# Mutating a minibinder against an AD domain-containing protein from Lichtheimia

The binder covers a surface made of the target's strands, a neighbouring proline- and methionine-bearing loop, and flanking helices. The target is an AD domain-containing protein from Lichtheimia, and the sequence shown may be one domain of it.

Target sequence: MDIGDASNRLGYHVRVTLKGKGQDQCGFLYTVDPMSGNVVLLDCDNTPPNARVIMHHAIASVHVDTERCLGVKTMDAILQRTSFVCDDPAWLKTRRDALIKYLEKHRVPFRQDENDPVIHVLGRARVEPPYVVTSVFCDNSIIGKRVQELVMKLG

Starting binder, 94 residues: SRIYRILRELEKVEKAESGGNKEEKKIFIELLKRWIRFLIRVKNRRIVSFVNPDFSFKDRFEGFFEEFFEVFFEFFEKKAEKNEEKDEFFIFEF

Predicted starting complex, target first:
Amino acid sequence: MDIGDASNRLGYHVRVTLKGKGQDQCGFLYTVDPMSGNVVLLDCDNTPPNARVIMHHAIASVHVDTERCLGVKTMDAILQRTSFVCDDPAWLKTRRDALIKYLEKHRVPFRQDENDPVIHVLGRARVEPPYVVTSVFCDNSIIGKRVQELVMKLG
Amino acid sequence: SRIYRILRELEKVEKAESGGNKEEKKIFIELLKRWIRFLIRVKNRRIVSFVNPDFSFKDRFEGFFEEFFEVFFEFFEKKAEKNEEKDEFFIFEF
Repeated sequence: MDIGDASNRLGYHVRVTLKGKGQDQCGFLYTVDPMSGNVVLLDCDNTPPNARVIMHHAIASVHVDTERCLGVKTMDAILQRTSFVCDDPAWLKTRRDALIKYLEKHRVPFRQDENDPVIHVLGRARVEPPYVVTSVFCDNSIIGKRVQELVMKLG
Repeated sequence: SRIYRILRELEKVEKAESGGNKEEKKIFIELLKRWIRFLIRVKNRRIVSFVNPDFSFKDRFEGFFEEFFEVFFEFFEKKAEKNEEKDEFFIFEF
């Protein structure tokens, strides 16, 4: 998808077919990185909505639903509102508690200190506020990836 | 910060206009601004995932944002060098 086509189709629902065995990715076209061709979709079928970055080399084709459009301003408002939730102290507390419950459910060892918001997972990984994938710090790549997957599943 | 300043300068270039490929430049700048704003927002987001069928790309996930910003700044420096004879070039200098 070239940048001219992408610009004309912002806010439209698309289905991205991946190369190989990847499952189709659906969502509203939020933007395209014009330098790399990486595609950003906004998936509004989830609560809360989520964003997906699809790497350009993984894309086989893009199919646009010309009758289903969310609109650029509405997409921007959704993305911005979700970002503010991440900075909300009440949301952060709820997110932290959800992470702890998830770790307990799956019997993943963790440690939390009384006055430290950081959650220490598997003795090697640190999960800092706002407890999202980019908040995971680990010097062991295998453990780091596993913790990032856990955080991703949390929503 | 450096990213917000770049966005402001891109808006000035977009408004300044004039040139044979003005429409293509405008489209590119618009998409790039949206991409940069997206990256700033995902720094604090719970809802970003990456779709990559190539296993080797997964190993870069932890450094993704730092590497992206380095590539982004290199791109703008090279773009400014190619247009250095015009006043538009100085808008991208920081």

All structures and mutation effects here are computed rather than measured. Each round mutates the running best, initially the starting binder.

## Round 1: V51I

How does V51I affect this binder compared with the running best? It probably matches it, and is set aside. On the binder's strand, Ile51 packs against target Leu18, Gln25 and Ile54, as valine does, and keeps the backbone hydrogen bonds to target Val53 and Met55. Both branched side chains seem to fit.

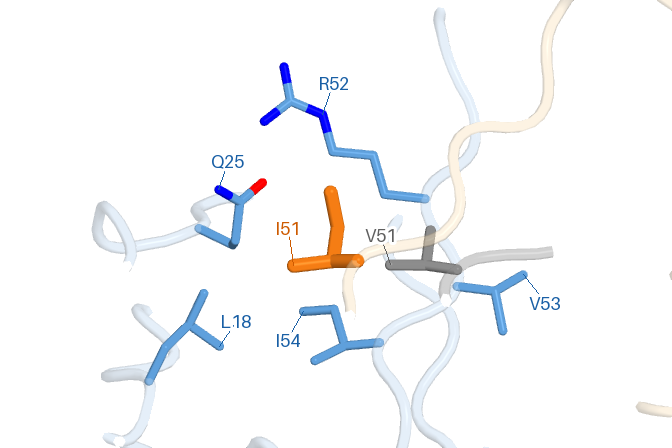
V51I near target Leu18, Gln25 and Ile54, with the old side chain gray, the new one orange and target residues blue. Here and below, any dashes link polar atoms that lie close in one sampled model; some don't hold up in repeat predictions, and the text doesn't count them.

## Round 2: F28Y, I47P and V51I

Following F28Y, I47P and V51I, how does predicted binding compare? It is comparable, so none is kept. Tyr28 retains target Ile3 and Pro34 but loses Met35. In the binder's loop, Pro47 adds packing against target Thr82 and Val85, while Ile51 loses the backbone bond to target Met55. Gains and losses may cancel.

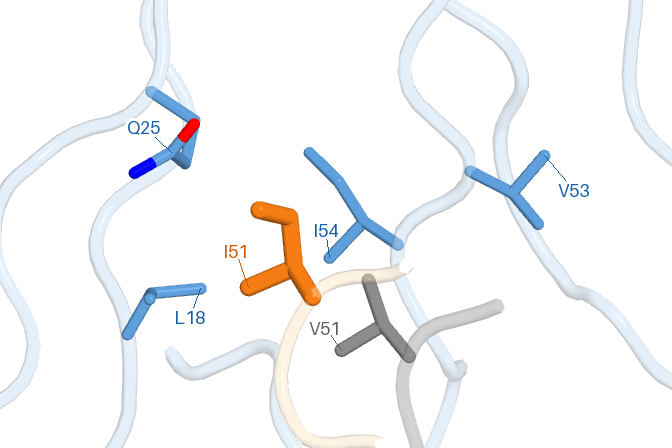
V51I near target Leu18, Gln25 and Ile54, with the old binder laid onto the new pose.

## Round 3: F28L, R34K and N52M

What is the expected outcome of F28L, R34K and N52M? Probably greatly diminished binding, and all are discarded. The variant has no reliable placement on the target. Beforehand, binder Phe28 packs on target Ile3, Pro34 and Met35, Arg34 bonds to target Asp76 and the Tyr30 backbone, and Asn52 hydrogen-bonds to target His57. Lysine keeps the charge without arginine's broad bonding group, but any of the three could be responsible.

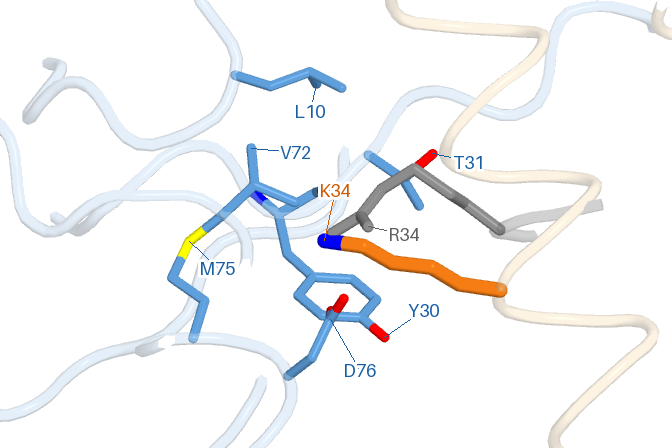
R34K near target Tyr30, Thr31 and Asp76, with the variant laid onto the earlier pose.

## Round 4: F38I, I47P and E85K

Do F38I, I47P and E85K damage the interface? No, they likely benefit binding, and this becomes the running best. The pose shifts. On the binder's second helix, Ile38 keeps target Tyr30 and Val40, trading Ala51 and Val53 for Leu79, while binder Trp35 gains target Asn38 and Val53. Pro47 exchanges a backbone bond to target Ala51 for packing on Val85, Cys86 and Trp91. Lys85 makes no lasting contact. A smaller residue at 38 may let the helix settle differently, but no mutation is isolated.

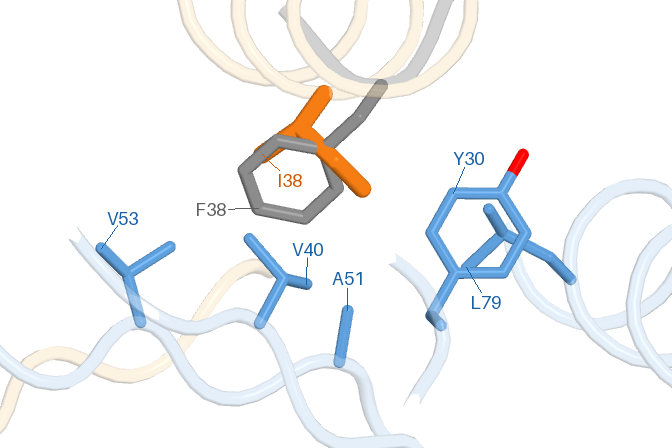
F38I among target Tyr30, Val40, Ala51, Val53 and Leu79.

## Round 5: R60F

What does R60F do to predicted affinity? It raises it, and the mutation is carried forward. On the binder's third helix, Arg60 has no stable partner, whereas Phe60 packs against target Met55. An aromatic ring suits methionine's flexible, nonpolar side chain, which plausibly explains the gain. Binder Arg34 also recovers its bond to the target Tyr30 backbone, lost in round 4.

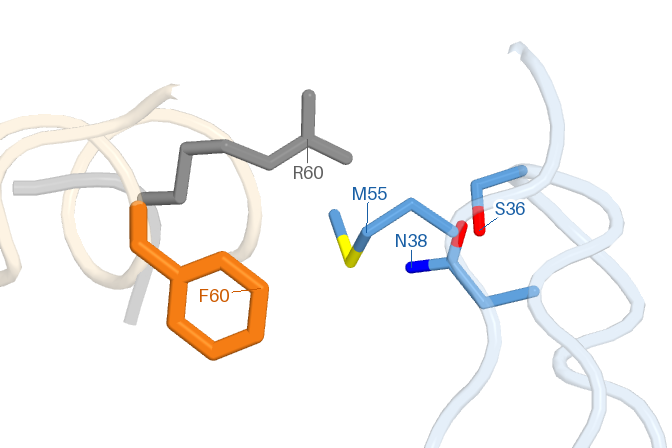
R60F near target Ser36, Asn38 and Met55.

## Round 6: E67L

Does E67L impair binding? No, predicted binding is left intact, and the running best stands. Glutamate and leucine both touch target Met35 from the third helix. Glutamate's carbon stem may already supply what packing this position offers.

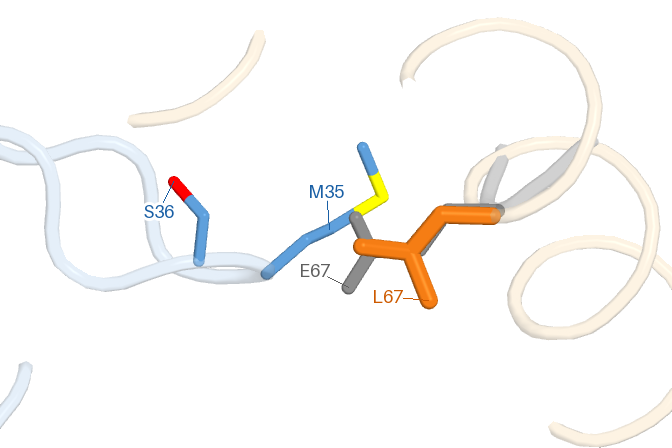
E67L beside target Met35 and Ser36.

## Round 7: E24R, W35Y and S49Q

How do E24R, W35Y and S49Q affect the binder? It probably equals the running best, which stays. Arg24 newly reaches target Ile3. Tyr35 hydrogen-bonds to target Asn38 instead of Asp33, gaining Thr31 and losing Val53. Gln49 moves its side-chain bond from target Asn50 to Arg52 while preserving the strand pairing. These look like roughly even exchanges.

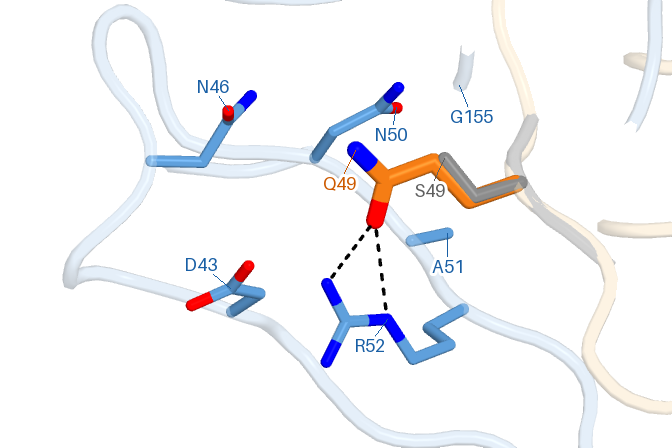
S49Q near target Asn50, Ala51, Arg52 and Gly155.

## Round 8: F50L

Following F50L, how does the binder compare? It is predicted to bind worse, so Phe50 stays. From the binder's strand, phenylalanine packs on target Val53 and Met152. Leucine keeps Val53 but touches Met55 in place of Met152, suggesting that the ring's reach matters.

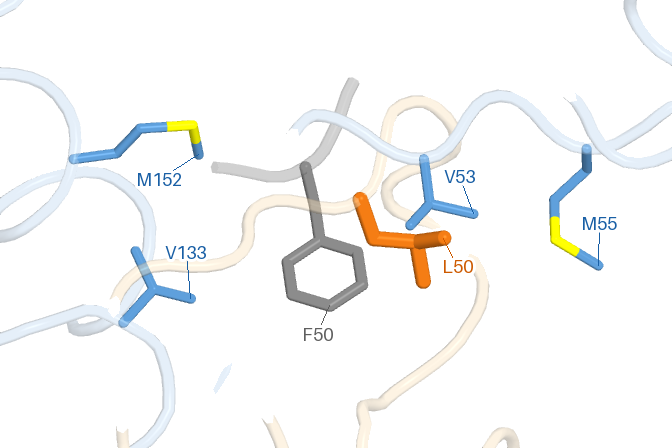
F50L among target Val53, Met55, Val133 and Met152.

## Round 9: V71E

What is the expected outcome of V71E? Probably diminished binding, and it is dropped. Both residues touch target Met35 from the third helix, so the contacts alone do not explain this. Placing a charge against methionine may cost more here than at position 67.

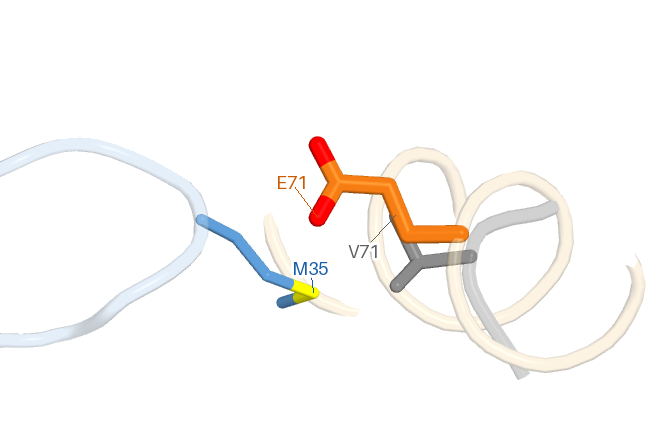
V71E beside target Met35.

## Round 10: L32F

Does L32F damage the interface? Yes, binding likely suffers, and Leu32 remains. Phenylalanine keeps target Pro34 and adds Met35, but binder Arg34 loses target Leu10 and its bond to the Tyr30 backbone. The bulkier ring may nudge the second helix out of position.

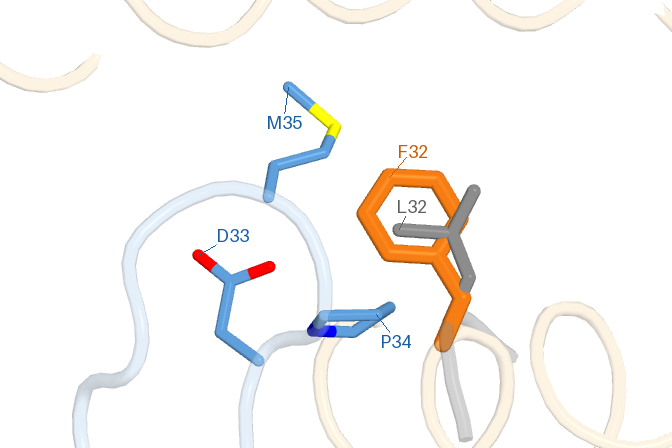
L32F near target Asp33, Pro34 and Met35.

## Round 11: R34F, D54S and F68L

What do R34F, D54S and F68L do to predicted affinity? They lower it sharply and are rejected. No trustworthy bound arrangement emerges. The mutations remove the charges behind two salt bridges, binder Arg34 to target Asp76 and binder Asp54 to target Lys145, plus a ring against target Met35. Both drastic losses so far involve replacing Arg34, which is suggestive, though it never changes alone.

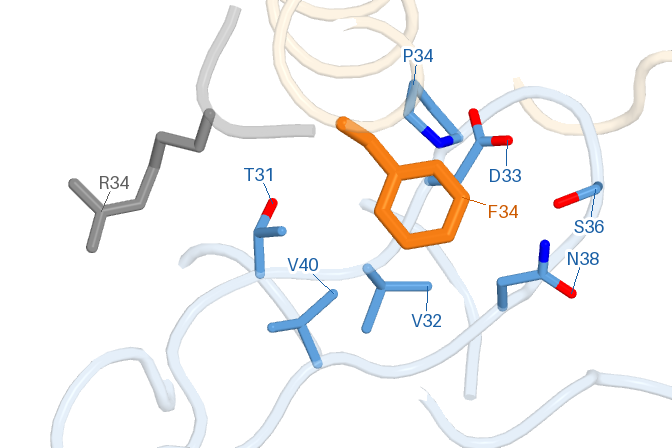
R34F near target Thr31, Asp33 and Pro34, with the variant laid onto the earlier pose.

## Round 12: E88K

Does E88K impair binding? No, it is expected to hold, and the running best is unchanged. Neither residue makes lasting target contact from the binder's fourth helix, which probably explains why reversing the charge matters little.

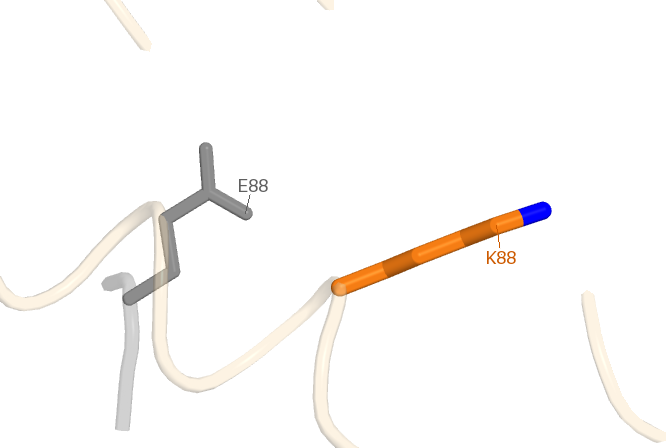
E88K with the old binder laid onto the new pose and no target residue near enough to draw.

## Round 13: V42A, F50L and E67L

How do V42A, F50L and E67L affect the binder? It probably underperforms the running best, so none is kept. Ala42 only grazes target Thr134, losing a backbone bond. Leu50 again loses target Met152, and Leu67 still touches target Met35. Given rounds 6 and 8, F50L could account for the decline, while V42A's share is unknown.

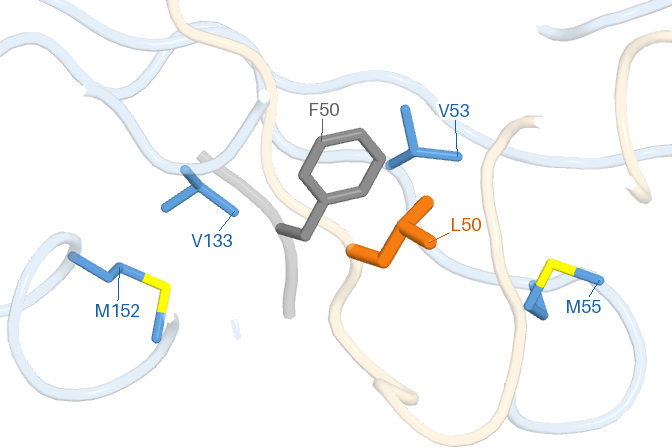
F50L near target Val53, Met55, Val133 and Met152.

## Round 14: V51I

Following V51I on the current design, how does predicted binding compare? It is comparable, and Val51 stays. Isoleucine packs on the same target Leu18, Gln25, Arg52 and Ile54 and restores the backbone bond to Met55, without evident benefit.

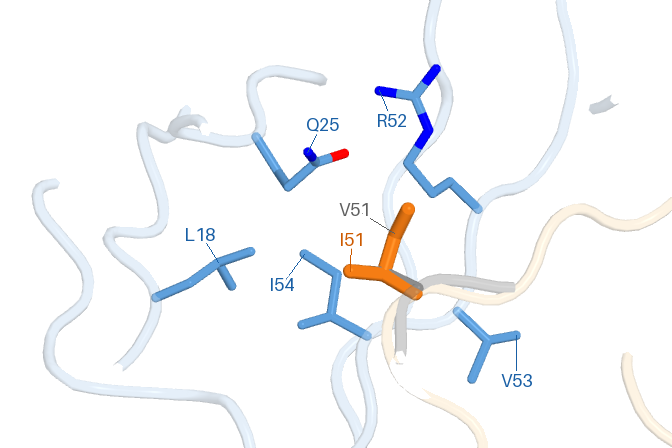
V51I among target Leu18, Gln25, Arg52 and Ile54.

## Round 15: F64R

What is the expected outcome of F64R? Probably weaker binding, so it is discarded. Phe64 packs on target Met35, whereas arginine merely brushes Ser36. Binder Glu67 also loses Met35, and binder Arg34 loses target Leu10 and the Tyr30 backbone bond. Replacing a ring with a charge appears to loosen this nonpolar patch.

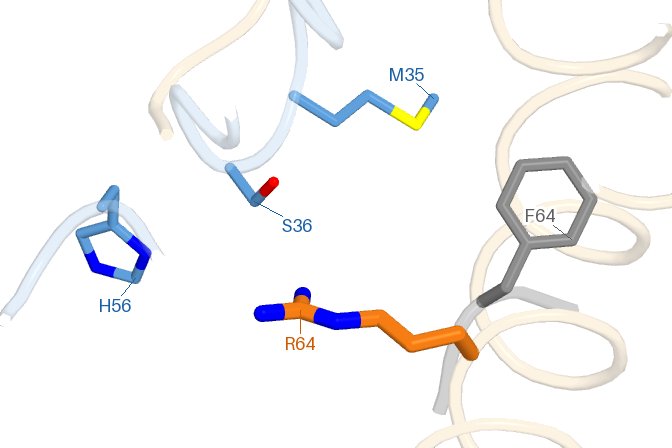
F64R near target Met35, Ser36 and His56.

## Round 16: F28Y

Does F28Y damage the interface? No, binding likely holds, though the mutation is not adopted. On the second helix, tyrosine keeps target Pro34 and adds Ile3. The ring is preserved, and its hydroxyl finds no target partner, consistent with little change.

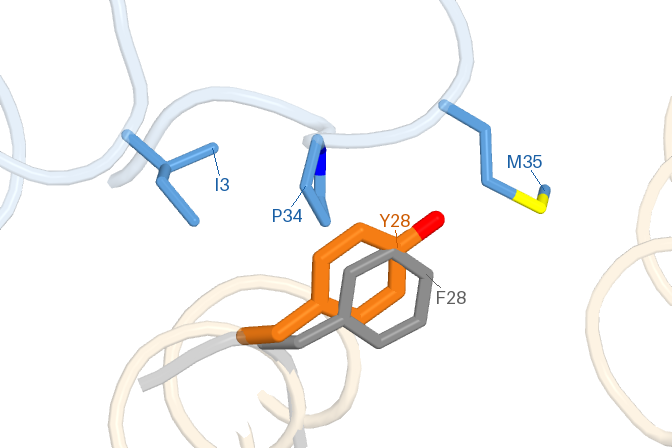
F28Y near target Ile3, Pro34 and Met35.

## Round 17: K58E

What does K58E do to predicted affinity? Nothing meaningful, and Lys58 stays. Lysine has no persistent target contact, and glutamate only skims target Gln148. This third-helix position seems too peripheral for its charge to matter.

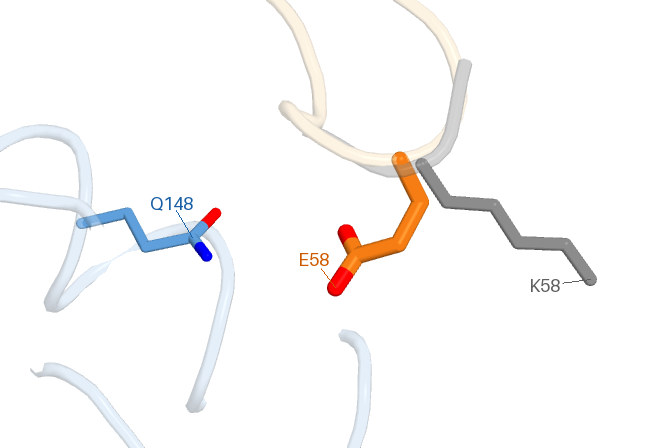
K58E near target Gln148.

## Round 18: E67D

Does E67D impair binding? No, predicted binding is preserved, and Glu67 is retained. The shorter aspartate still touches target Met35. Together with E67L, this suggests that the position tolerates differences in both length and charge.

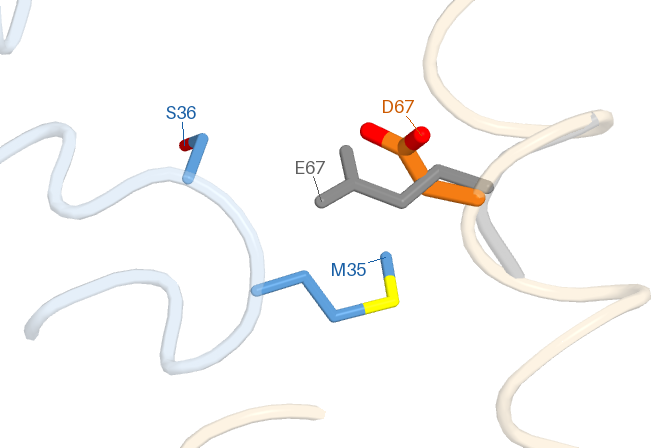
E67D beside target Met35 and Ser36.

## The resulting design

The best design comes from round 5 and carries F38I, I47P, E85K and R60F. It is predicted to bind far better than the start, with a confidently modelled interface.

Final sequence: SRIYRILRELEKVEKAESGGNKEEKKIFIELLKRWIRILIRVKNRRPVSFVNPDFSFKDFFEGFFEEFFEVFFEFFEKKAEKNEKKDEFFIFEF

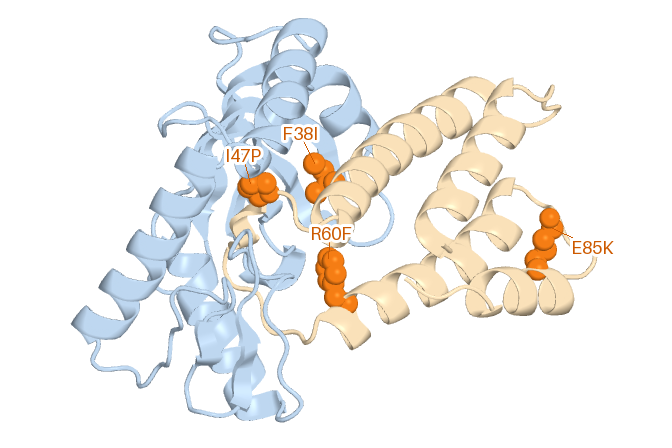
The final complex, with the target pale blue, the binder pale orange and the side chains that differ from the start as orange spheres.

## What this target wants from a binder

The predictions favor nonpolar cover for the target's methionines: binder Phe60 on Met55, Phe50 on Met152, and Phe64 and Val71 on Met35, where Phe68 also sits.

Along the second helix, they favor leucine at 32 against target Pro34 and an aromatic residue at 28. Arg34, bonded to target Asp76 and the Tyr30 backbone, looks worth preserving. Ile38 against target Tyr30 and Val40 and Pro47 against target Cys86 and Trp91 are supported only as part of a combined change. The binder's strand pairs with target Ala51 and Val53, and accepts valine or isoleucine at 51.

The predictions argue against a charge at binder position 64 or 71, shrinking Phe50 to leucine, or enlarging Leu32 to phenylalanine. Positions 58, 67 and 88 tolerate the mutations tried, with no predicted gain.